# Side-chain substitutions at a minibinder interface with ribonuclease H

The target was ribonuclease H from Spirochaetota.

Target sequence: MEKIIVYTDGGCWGNPGVGGWACVVIAEGEARELSGGEKLTTNNRMELTAAISALTAIYNTERFRNIPVLVNIDSQYVKNGITSWIHNWKKNGWKTAAKKPVLNQELWQKLDALNASLNVEWNWVKGHAGVEYNERCDQLCQMEMSKLK

Starting minibinder sequence: DELSALLSALADADDPERFFYYYDRLEKFFRRRGFSGAERAAIYLRLARRLPKKPKAAAFFYREYKEAL

A model of the two together, with the target as the first chain:
């Protein structure tokens, strides 16, 4: 059974500032592009939003719910959070090791629910160099951010 | 400026989630500004040298430095 392949990217012109997110979902031999933007956000919120949006689209397509999903992501924050840190956050009331509130808790909770509802593998890819779909995601992000400037 | 703020946030990060939160922002800043491998390497080395009391973070940036060369 062929996997669904996902590529994601997020960006932001400031902290906070105008941001964009994008993903490419490759299923049934076809690539589908999703993207959006926000006037006041951060790059890490956009990385989370890109992943959430891709998995939501997959979840809402009933025939995809039982197909393994491979997410190629260039964010160490998102990869480490969803595959490791979230287990302790759920046990300790969403506090960091330093006892500070976890940033972006509401987005993490959405991503966690989608991750639990699908069969997802998370693959961290540094830099996106030479990967066509990651470059496409970056182009889409820049386009969305330009619309809001 | 944005680079100085990111470097300070990375030096002050006291847990992994905040550290990687700002690390991802630094990487996006480099990509947005078109920093070369040599320019990134110089920044990673500066960060590693500012972290003598955080050996895991310092080791991470020494690794990044070597990879960017």
């Amino acid at each position: 059974m062929e996997k669904i392949i996902v590529y994601t990217d997020g960006g932001c012109w400031g902290n906070p500032g105008v941001g964009g997110w994008a993903c490419v979902v490759i299923a049934e031999g076809e690539a589908r592009e999703l993207s959006g933007g926000e006037k006041l956000t951060t790059n890490n919120r956009m990385e989370l939003t890109a992943a959430i949006s891709a998995l939501t689209a997959i979840y809402n397509t009933e025939r995809f719910r039982n197909i393994p999903v491979l997410v190629n992501i260039d964010s160490q924050y998102v990869k480490n959070g969803i595959t490791s840190w979230i287990h302790n956050w759920k046990k300790n009331g969403w506090k960091t090791a330093a006892k500070k509130p976890v940033l972006n808790q509401e987005l993490w909770q959405k991503l966690d629910a989608l991750n639990a509802s699908l069969n997802v593998e998370w693959n961290w890819v540094k830099g996106h160099a030479g990967v066509e779909y990651n470059e496409r995601c970056d182009q889409l992000c820049q386009m969305e951010m330009s619309k809001l400037k | 400026d944005e680079l100085s703020a990111l470097l300070s946030a990375l030096a002050d990060a006291d847990d992994p989630e905040r550290f990687f939160y700002y690390y991802d922002r630094l990487e996006k800043f480099f990509r947005r500004r078109g920093f070369s491998g040599a320019e990134r390497a110089a920044i990673y080395l500066r960060l590693a040298r500012r972290l003598p009391k955080k050996p895991k973070a310092a080791a991470f940036f020494y690794r990044e430095y070597k990879e960017a060369l």

All structures and binding effects described here were computed, and none was measured in an experiment.

## Helix 2, the target's tryptophans and the K126 flank

The first variant combined R18E and D24E, both in the binder's helix 2, and was predicted to bind far more weakly than the starting design, which served as the initial reference. R18 had rested against target L103, close to the like charge of K100. D24 had hydrogen-bonded to target S75 and to the backbone of Q76 and Y77. The variant could not be placed reliably on the target, so its contacts were unknown. Glutamate's extra methylene may have pushed the carboxylate out of register with those donors, but the effects of the two substitutions could not be separated.

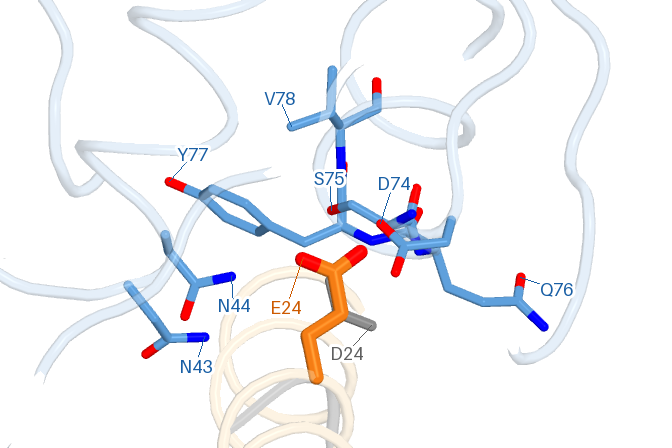
D24E beside target S75, Q76 and Y77, with the variant overlaid on the earlier design's pose, the old side chain in gray, the new one in orange and target residues in blue. Here and below, any dashes link polar atoms that lie close in one sampled model; only those that persist from model to model count as bonds in the text.

E17P, near the start of helix 2, came out behind in the prediction. The glutamate had lain against target W85, W89 and T96 and hydrogen-bonded to W89, whereas proline touched Y77 and W85. Elsewhere, binder Y23 gained contact with target W124, and binder D14 lost its salt bridge to K100. In this setting, the new packing apparently did not make up for what was lost.

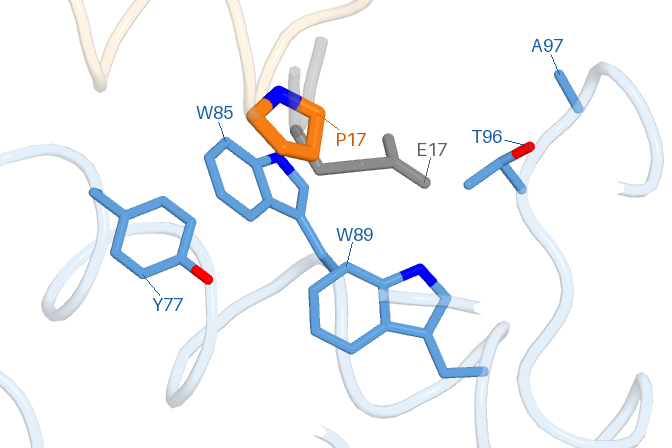
E17P with target Y77, W85, W89 and T96.

Asparagine at the same position, E17N, was also predicted to weaken binding. It kept the packing against target W85, W89 and T96 but lacked the hydrogen bond to W89. A shorter, uncharged side chain may have been a poorer partner for the indole NH.

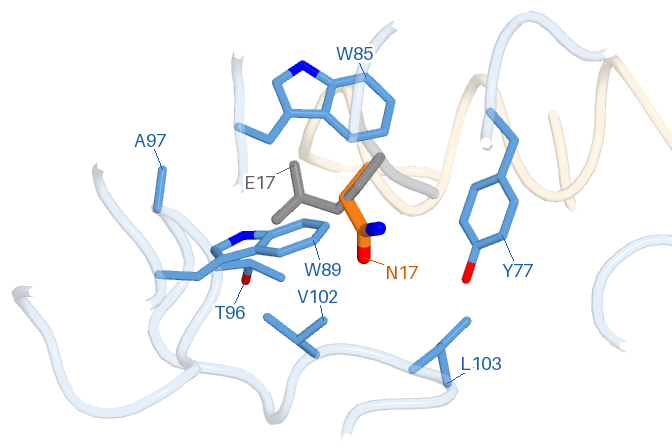
E17N with target W85, W89 and T96.

In helix 4, E67Q was predicted to be neutral. The salt bridge from E67 to target K126 gave way to a glancing contact. This ion pair seemed to contribute little, perhaps because binder E64 also paired with that lysine.

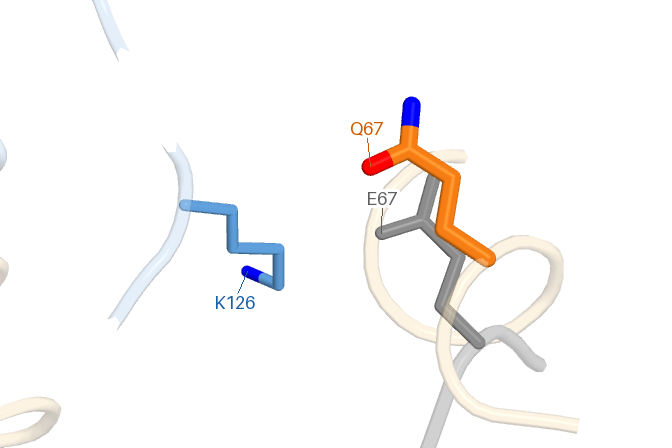
E67Q beside target K126.

E17Q was expected to reduce affinity. Glutamine packed against target Y77, W85 and W89, but lost both the T96 contact and the hydrogen bond to W89. Since it matches glutamate in length, reach alone could not account for the results at this position. In the starting design, the carboxylate itself appeared to be useful.

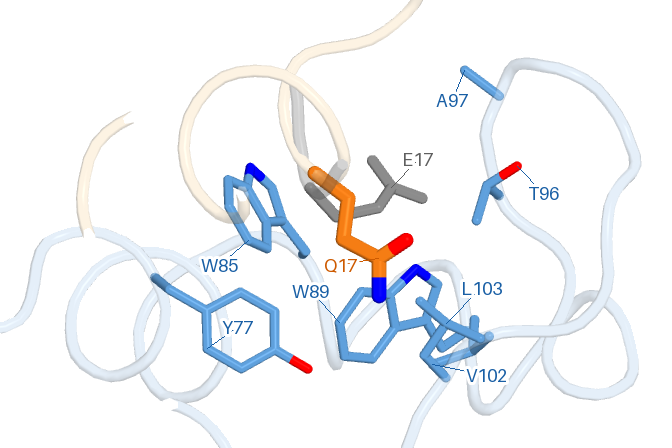
E17Q with target Y77, W85, W89 and T96.

## The length of helix 2 and the loop before it

R25V, in the middle of helix 2, was predicted to bind more tightly and became the reference. Arginine and valine both packed against target N15, so the contacts offered no clear explanation. The arginine had formed no salt bridge with the target, and a compact side chain may have made the same contact with less loss of flexibility.

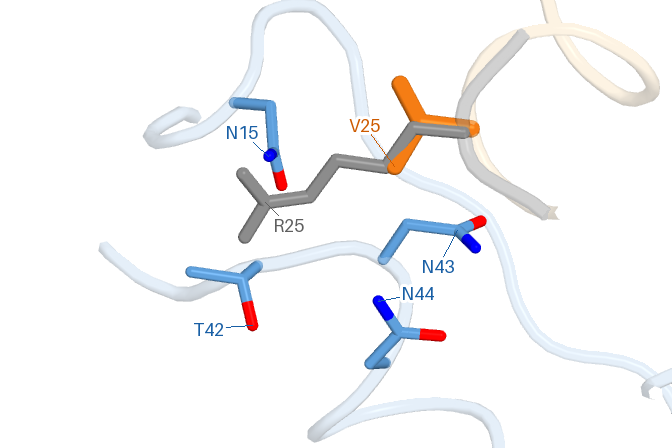
R25V with target N15, T42, N43 and N44.

Added to this reference, E17P was predicted to be strongly deleterious. Proline again traded the glutamate's contacts with target W89 and T96 for Y77, while staying against W85. Binder Y21 gained a hydrogen bond to target N15, but the loop before helix 2 lost its hold: D14 no longer paired with K100, and D15 left T96 and A98. The cost may therefore have extended beyond position 17 to the seating of this end of the binder.

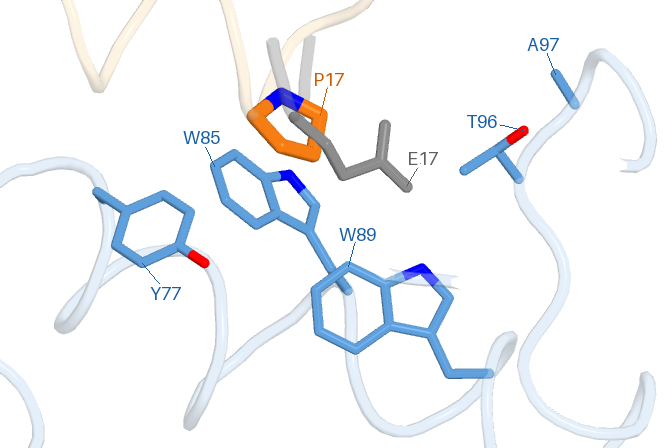
E17P in the design carrying V25, with target Y77, W85, W89 and T96.

The pair R31N, in helix 2, and F60N, in helix 4, came out behind in the prediction. In the reference, R31 formed salt bridges with target D9, D74 and D138, and both hydrogen-bonded to and lay against H128. Asparagine retained only the packing on H128. F60 had merely grazed target Q76, N60 made no lasting contact, and the salt bridge from binder E64 to K126 disappeared. Removing a positive charge from an acidic cluster was a plausible cause, although F60N could also have contributed, for example by disturbing the binder's own packing.

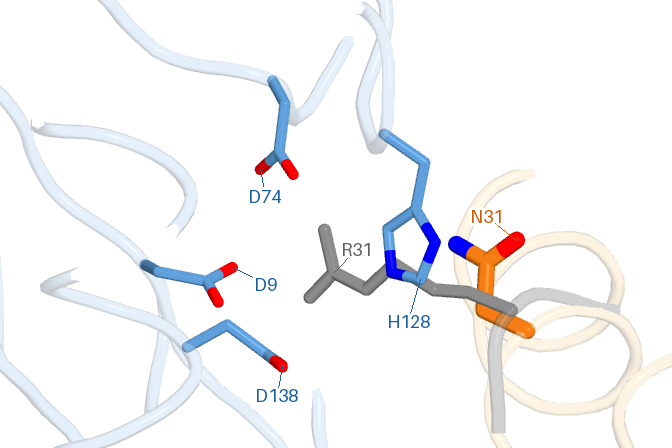
R31N with target D9, D74, H128 and D138.

D15L, in the loop before helix 2, was expected to reduce affinity sharply. The aspartate had hydrogen-bonded to target T96 and packed against T96, A97 and A98, while the leucine variant yielded no dependable binding geometry. Leucine cannot form that hydrogen bond. Aspartate just ahead of a helix also often caps it, so the loss may have reflected the binder's local structure as well as its contacts.

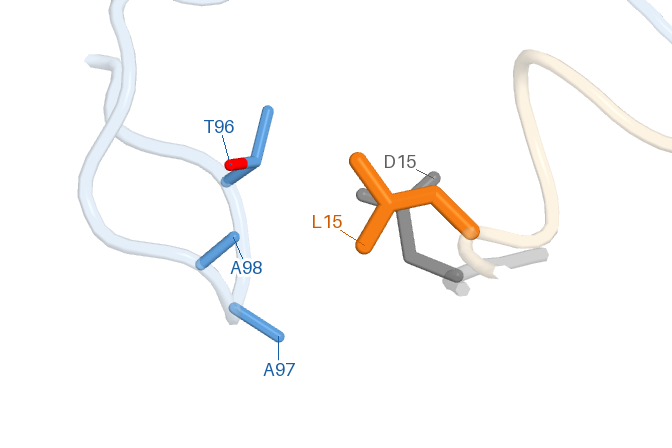
D15L with target T96, A97 and A98.

D24P was predicted to weaken binding greatly. The aspartate's hydrogen bonds to target S75 and the backbone of Q76 and Y77 vanished, leaving proline in only marginal contact with Q76 and Y77. Binder D15 gained a hydrogen bond to the backbone of A98, while P16 came away from W85. Proline offers no side-chain acceptor and tends to distort the middle of a helix. Together with the earlier variant containing D24E, this suggested that the site suited a short, precisely placed carboxylate.

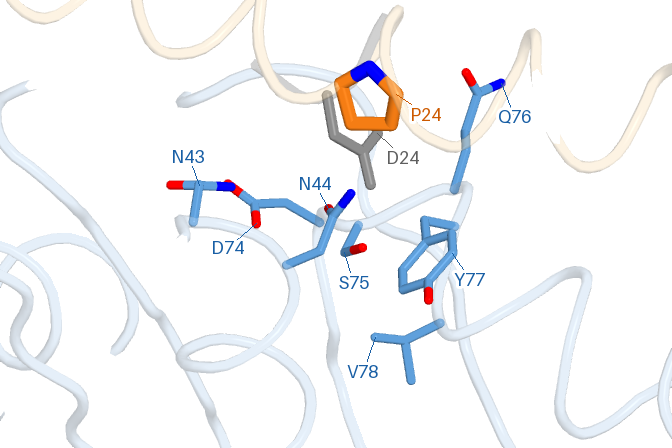
D24P with target S75, Q76 and Y77.

## The centre of the interface and helix 4

With Y21G in helix 2, the design came out ahead in the prediction, and this variant, which retained V25, became the reference. Tyrosine had packed against target N44, Y77 and L103, with a hydrogen bond from its backbone to N44. Glycine only brushed N44 and Y77. Binder V25 shifted from target N15 to N43, and D15 lost its contacts with T96 and A98, which were evidently dispensable here. Fewer contacts would not by themselves explain a gain, especially as glycine usually destabilises helices. One interpretation was that the bulky ring had kept helix 2 from settling against the target.

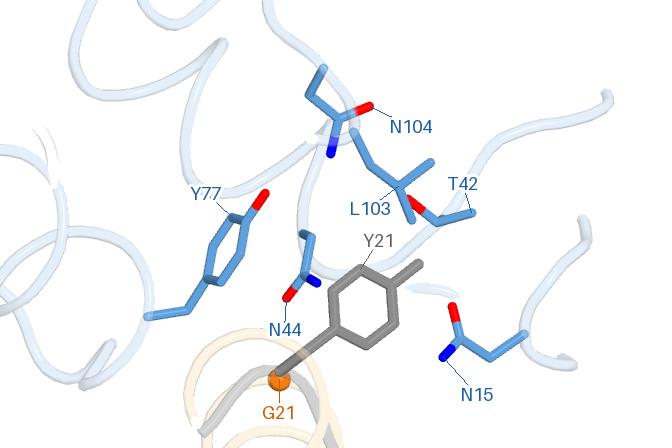
Y21G with target N44, Y77 and L103.

The charge reversal E64R, in helix 4, left predicted binding essentially unchanged. A salt bridge with target K126 was replaced by a close approach of like charges, and binder R31 stopped packing against D138. As with E67Q, pairing with K126 appeared to matter little, possibly because flexible charged side chains can turn toward solvent.

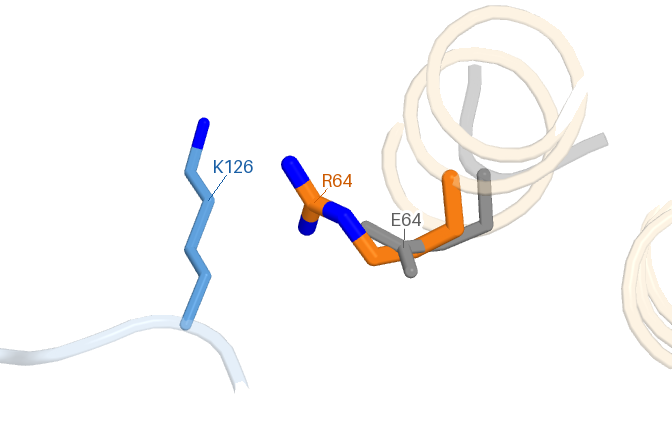
E64R beside target K126.

F20Y, in helix 2, was likewise predicted to be neutral. Both rings packed against target Q76 and W85, and the added hydroxyl found no hydrogen-bonding partner on the target. The packing of binder R31 on D138 was again lost. Either aromatic residue seemed able to fill this site.

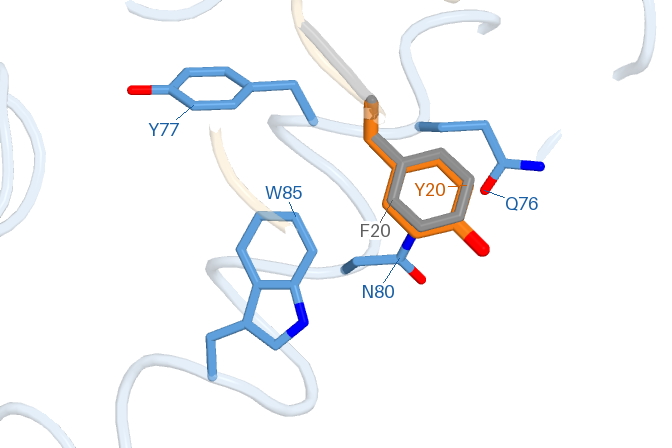
F20Y with target Q76, Y77, N80 and W85.

For K28A, further along helix 2, the prediction was of much weaker binding. The lysine had formed salt bridges with target D9, E47 and D74, hydrogen-bonded to the backbone of G10, and packed against G10 and N43. Alanine kept none of these contacts, and binder R31 lost its packing on D138. This single substitution indicated that a long, positively charged side chain reaching into the acidic cluster was a principal anchor.

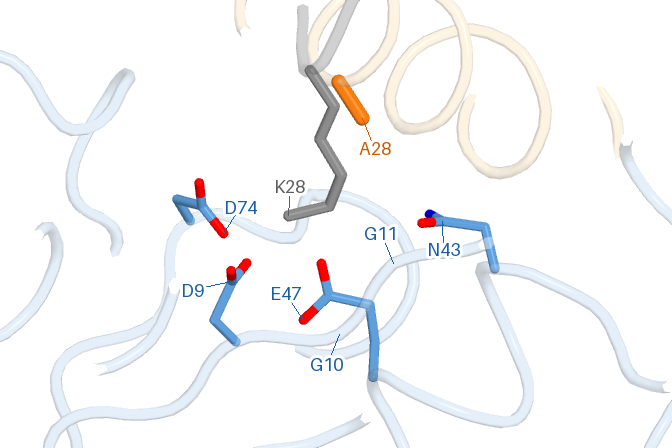
K28A with target D9, G10, N43, E47 and D74.

## The tryptophan patch and the binder's periphery

E17P and F20Y together were expected to leave affinity about the same. Proline gave up the glutamate's hydrogen bond to target W89 and its contact with T96, but now packed against W89 as well as Y77 and W85. Y20 kept the contacts of F20 with Q76 and W85, and binder R31 lost its packing on D138. Because F20Y alone had been neutral in the prediction, proline appeared to be tolerated in this reference. Removal of Y21 may have let its ring sit more fully in the aromatic patch.

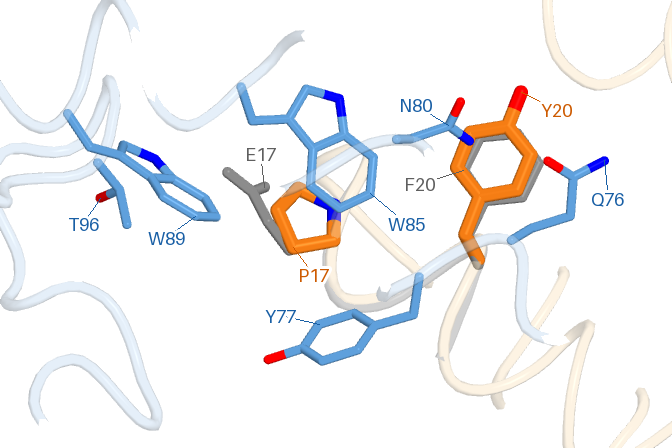
E17P and F20Y with target Q76, Y77, W85 and W89.

Combining E17P with P52E, in a binder loop, was predicted to strengthen binding, and both substitutions passed into the reference. P17 again replaced the glutamate's contacts with packing against target Y77, W85 and W89. Neither proline nor glutamate at position 52 made sustained contact with the target, so any effect there was presumably indirect, through loop conformation or overall charge. Neither substitution was tested alone in this background, and the gain could be assigned only to the pair.

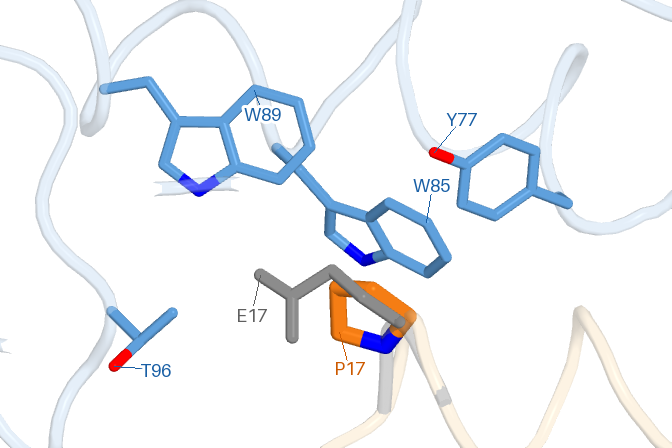
E17P, from the variant also carrying P52E, with target Y77, W85 and W89.

A5R, in helix 1, made no appreciable difference to predicted binding and was not retained. Neither residue engaged the target, consistent with a position outside the interface.

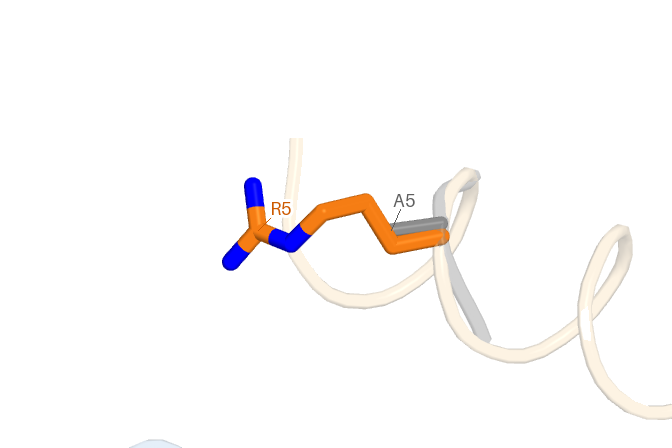
A5R, with no target residue near enough to be drawn.

## The interface as a whole

The best design carried E17P, Y21G, R25V and P52E. It was predicted to bind far more tightly than the starting design, and its interface was modelled with confidence.

Final minibinder sequence: DELSALLSALADADDPPRFFGYYDVLEKFFRRRGFSGAERAAIYLRLARRLEKKPKAAAFFYREYKEAL

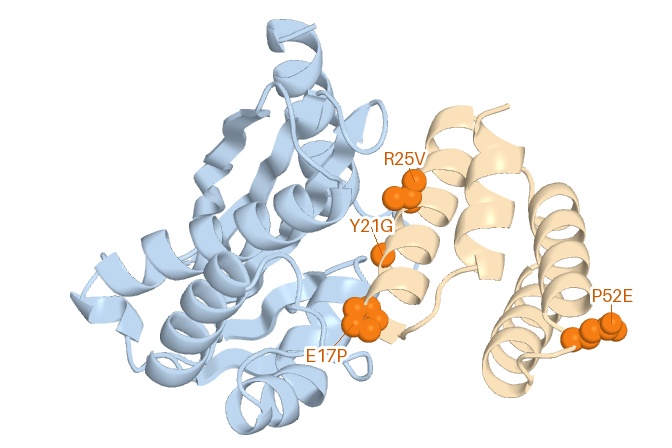
The final complex, with the target in pale blue, the binder in pale orange and side chains that differ from the start as orange spheres.

The predictions favored a binder that presents helix 2 to several chemically distinct parts of this target. The acidic cluster of target D9, E47, D74 and D138 called for long cationic side chains: lysine at binder position 28 and, on less direct evidence, arginine at 31, which also engaged H128. Target S75 and the backbone of Q76 and Y77 were best served by aspartate at position 24.

At the aromatic patch, binder P16 and P17 supplied compact nonpolar rings against target W85, with P17 also reaching Y77 and W89. Phenylalanine or tyrosine at position 20 covered target Q76 and W85, and Y23 lay against Q76. The choice at 17 depended on context: glutamate was preferred while Y21 was present, and proline became acceptable only with G21. Near target N43 and N44, the predictions favored small residues, glycine at 21 and valine at 25. Charge pairing with target K126 and the change at binder position 5 mattered little.

The changes to avoid, according to the predictions, were stripping the lysine from position 28, placing proline at 24, and putting leucine at 15. The paired substitutions R18E with D24E and R31N with F60N were also disfavored, although the share of each member remained unresolved.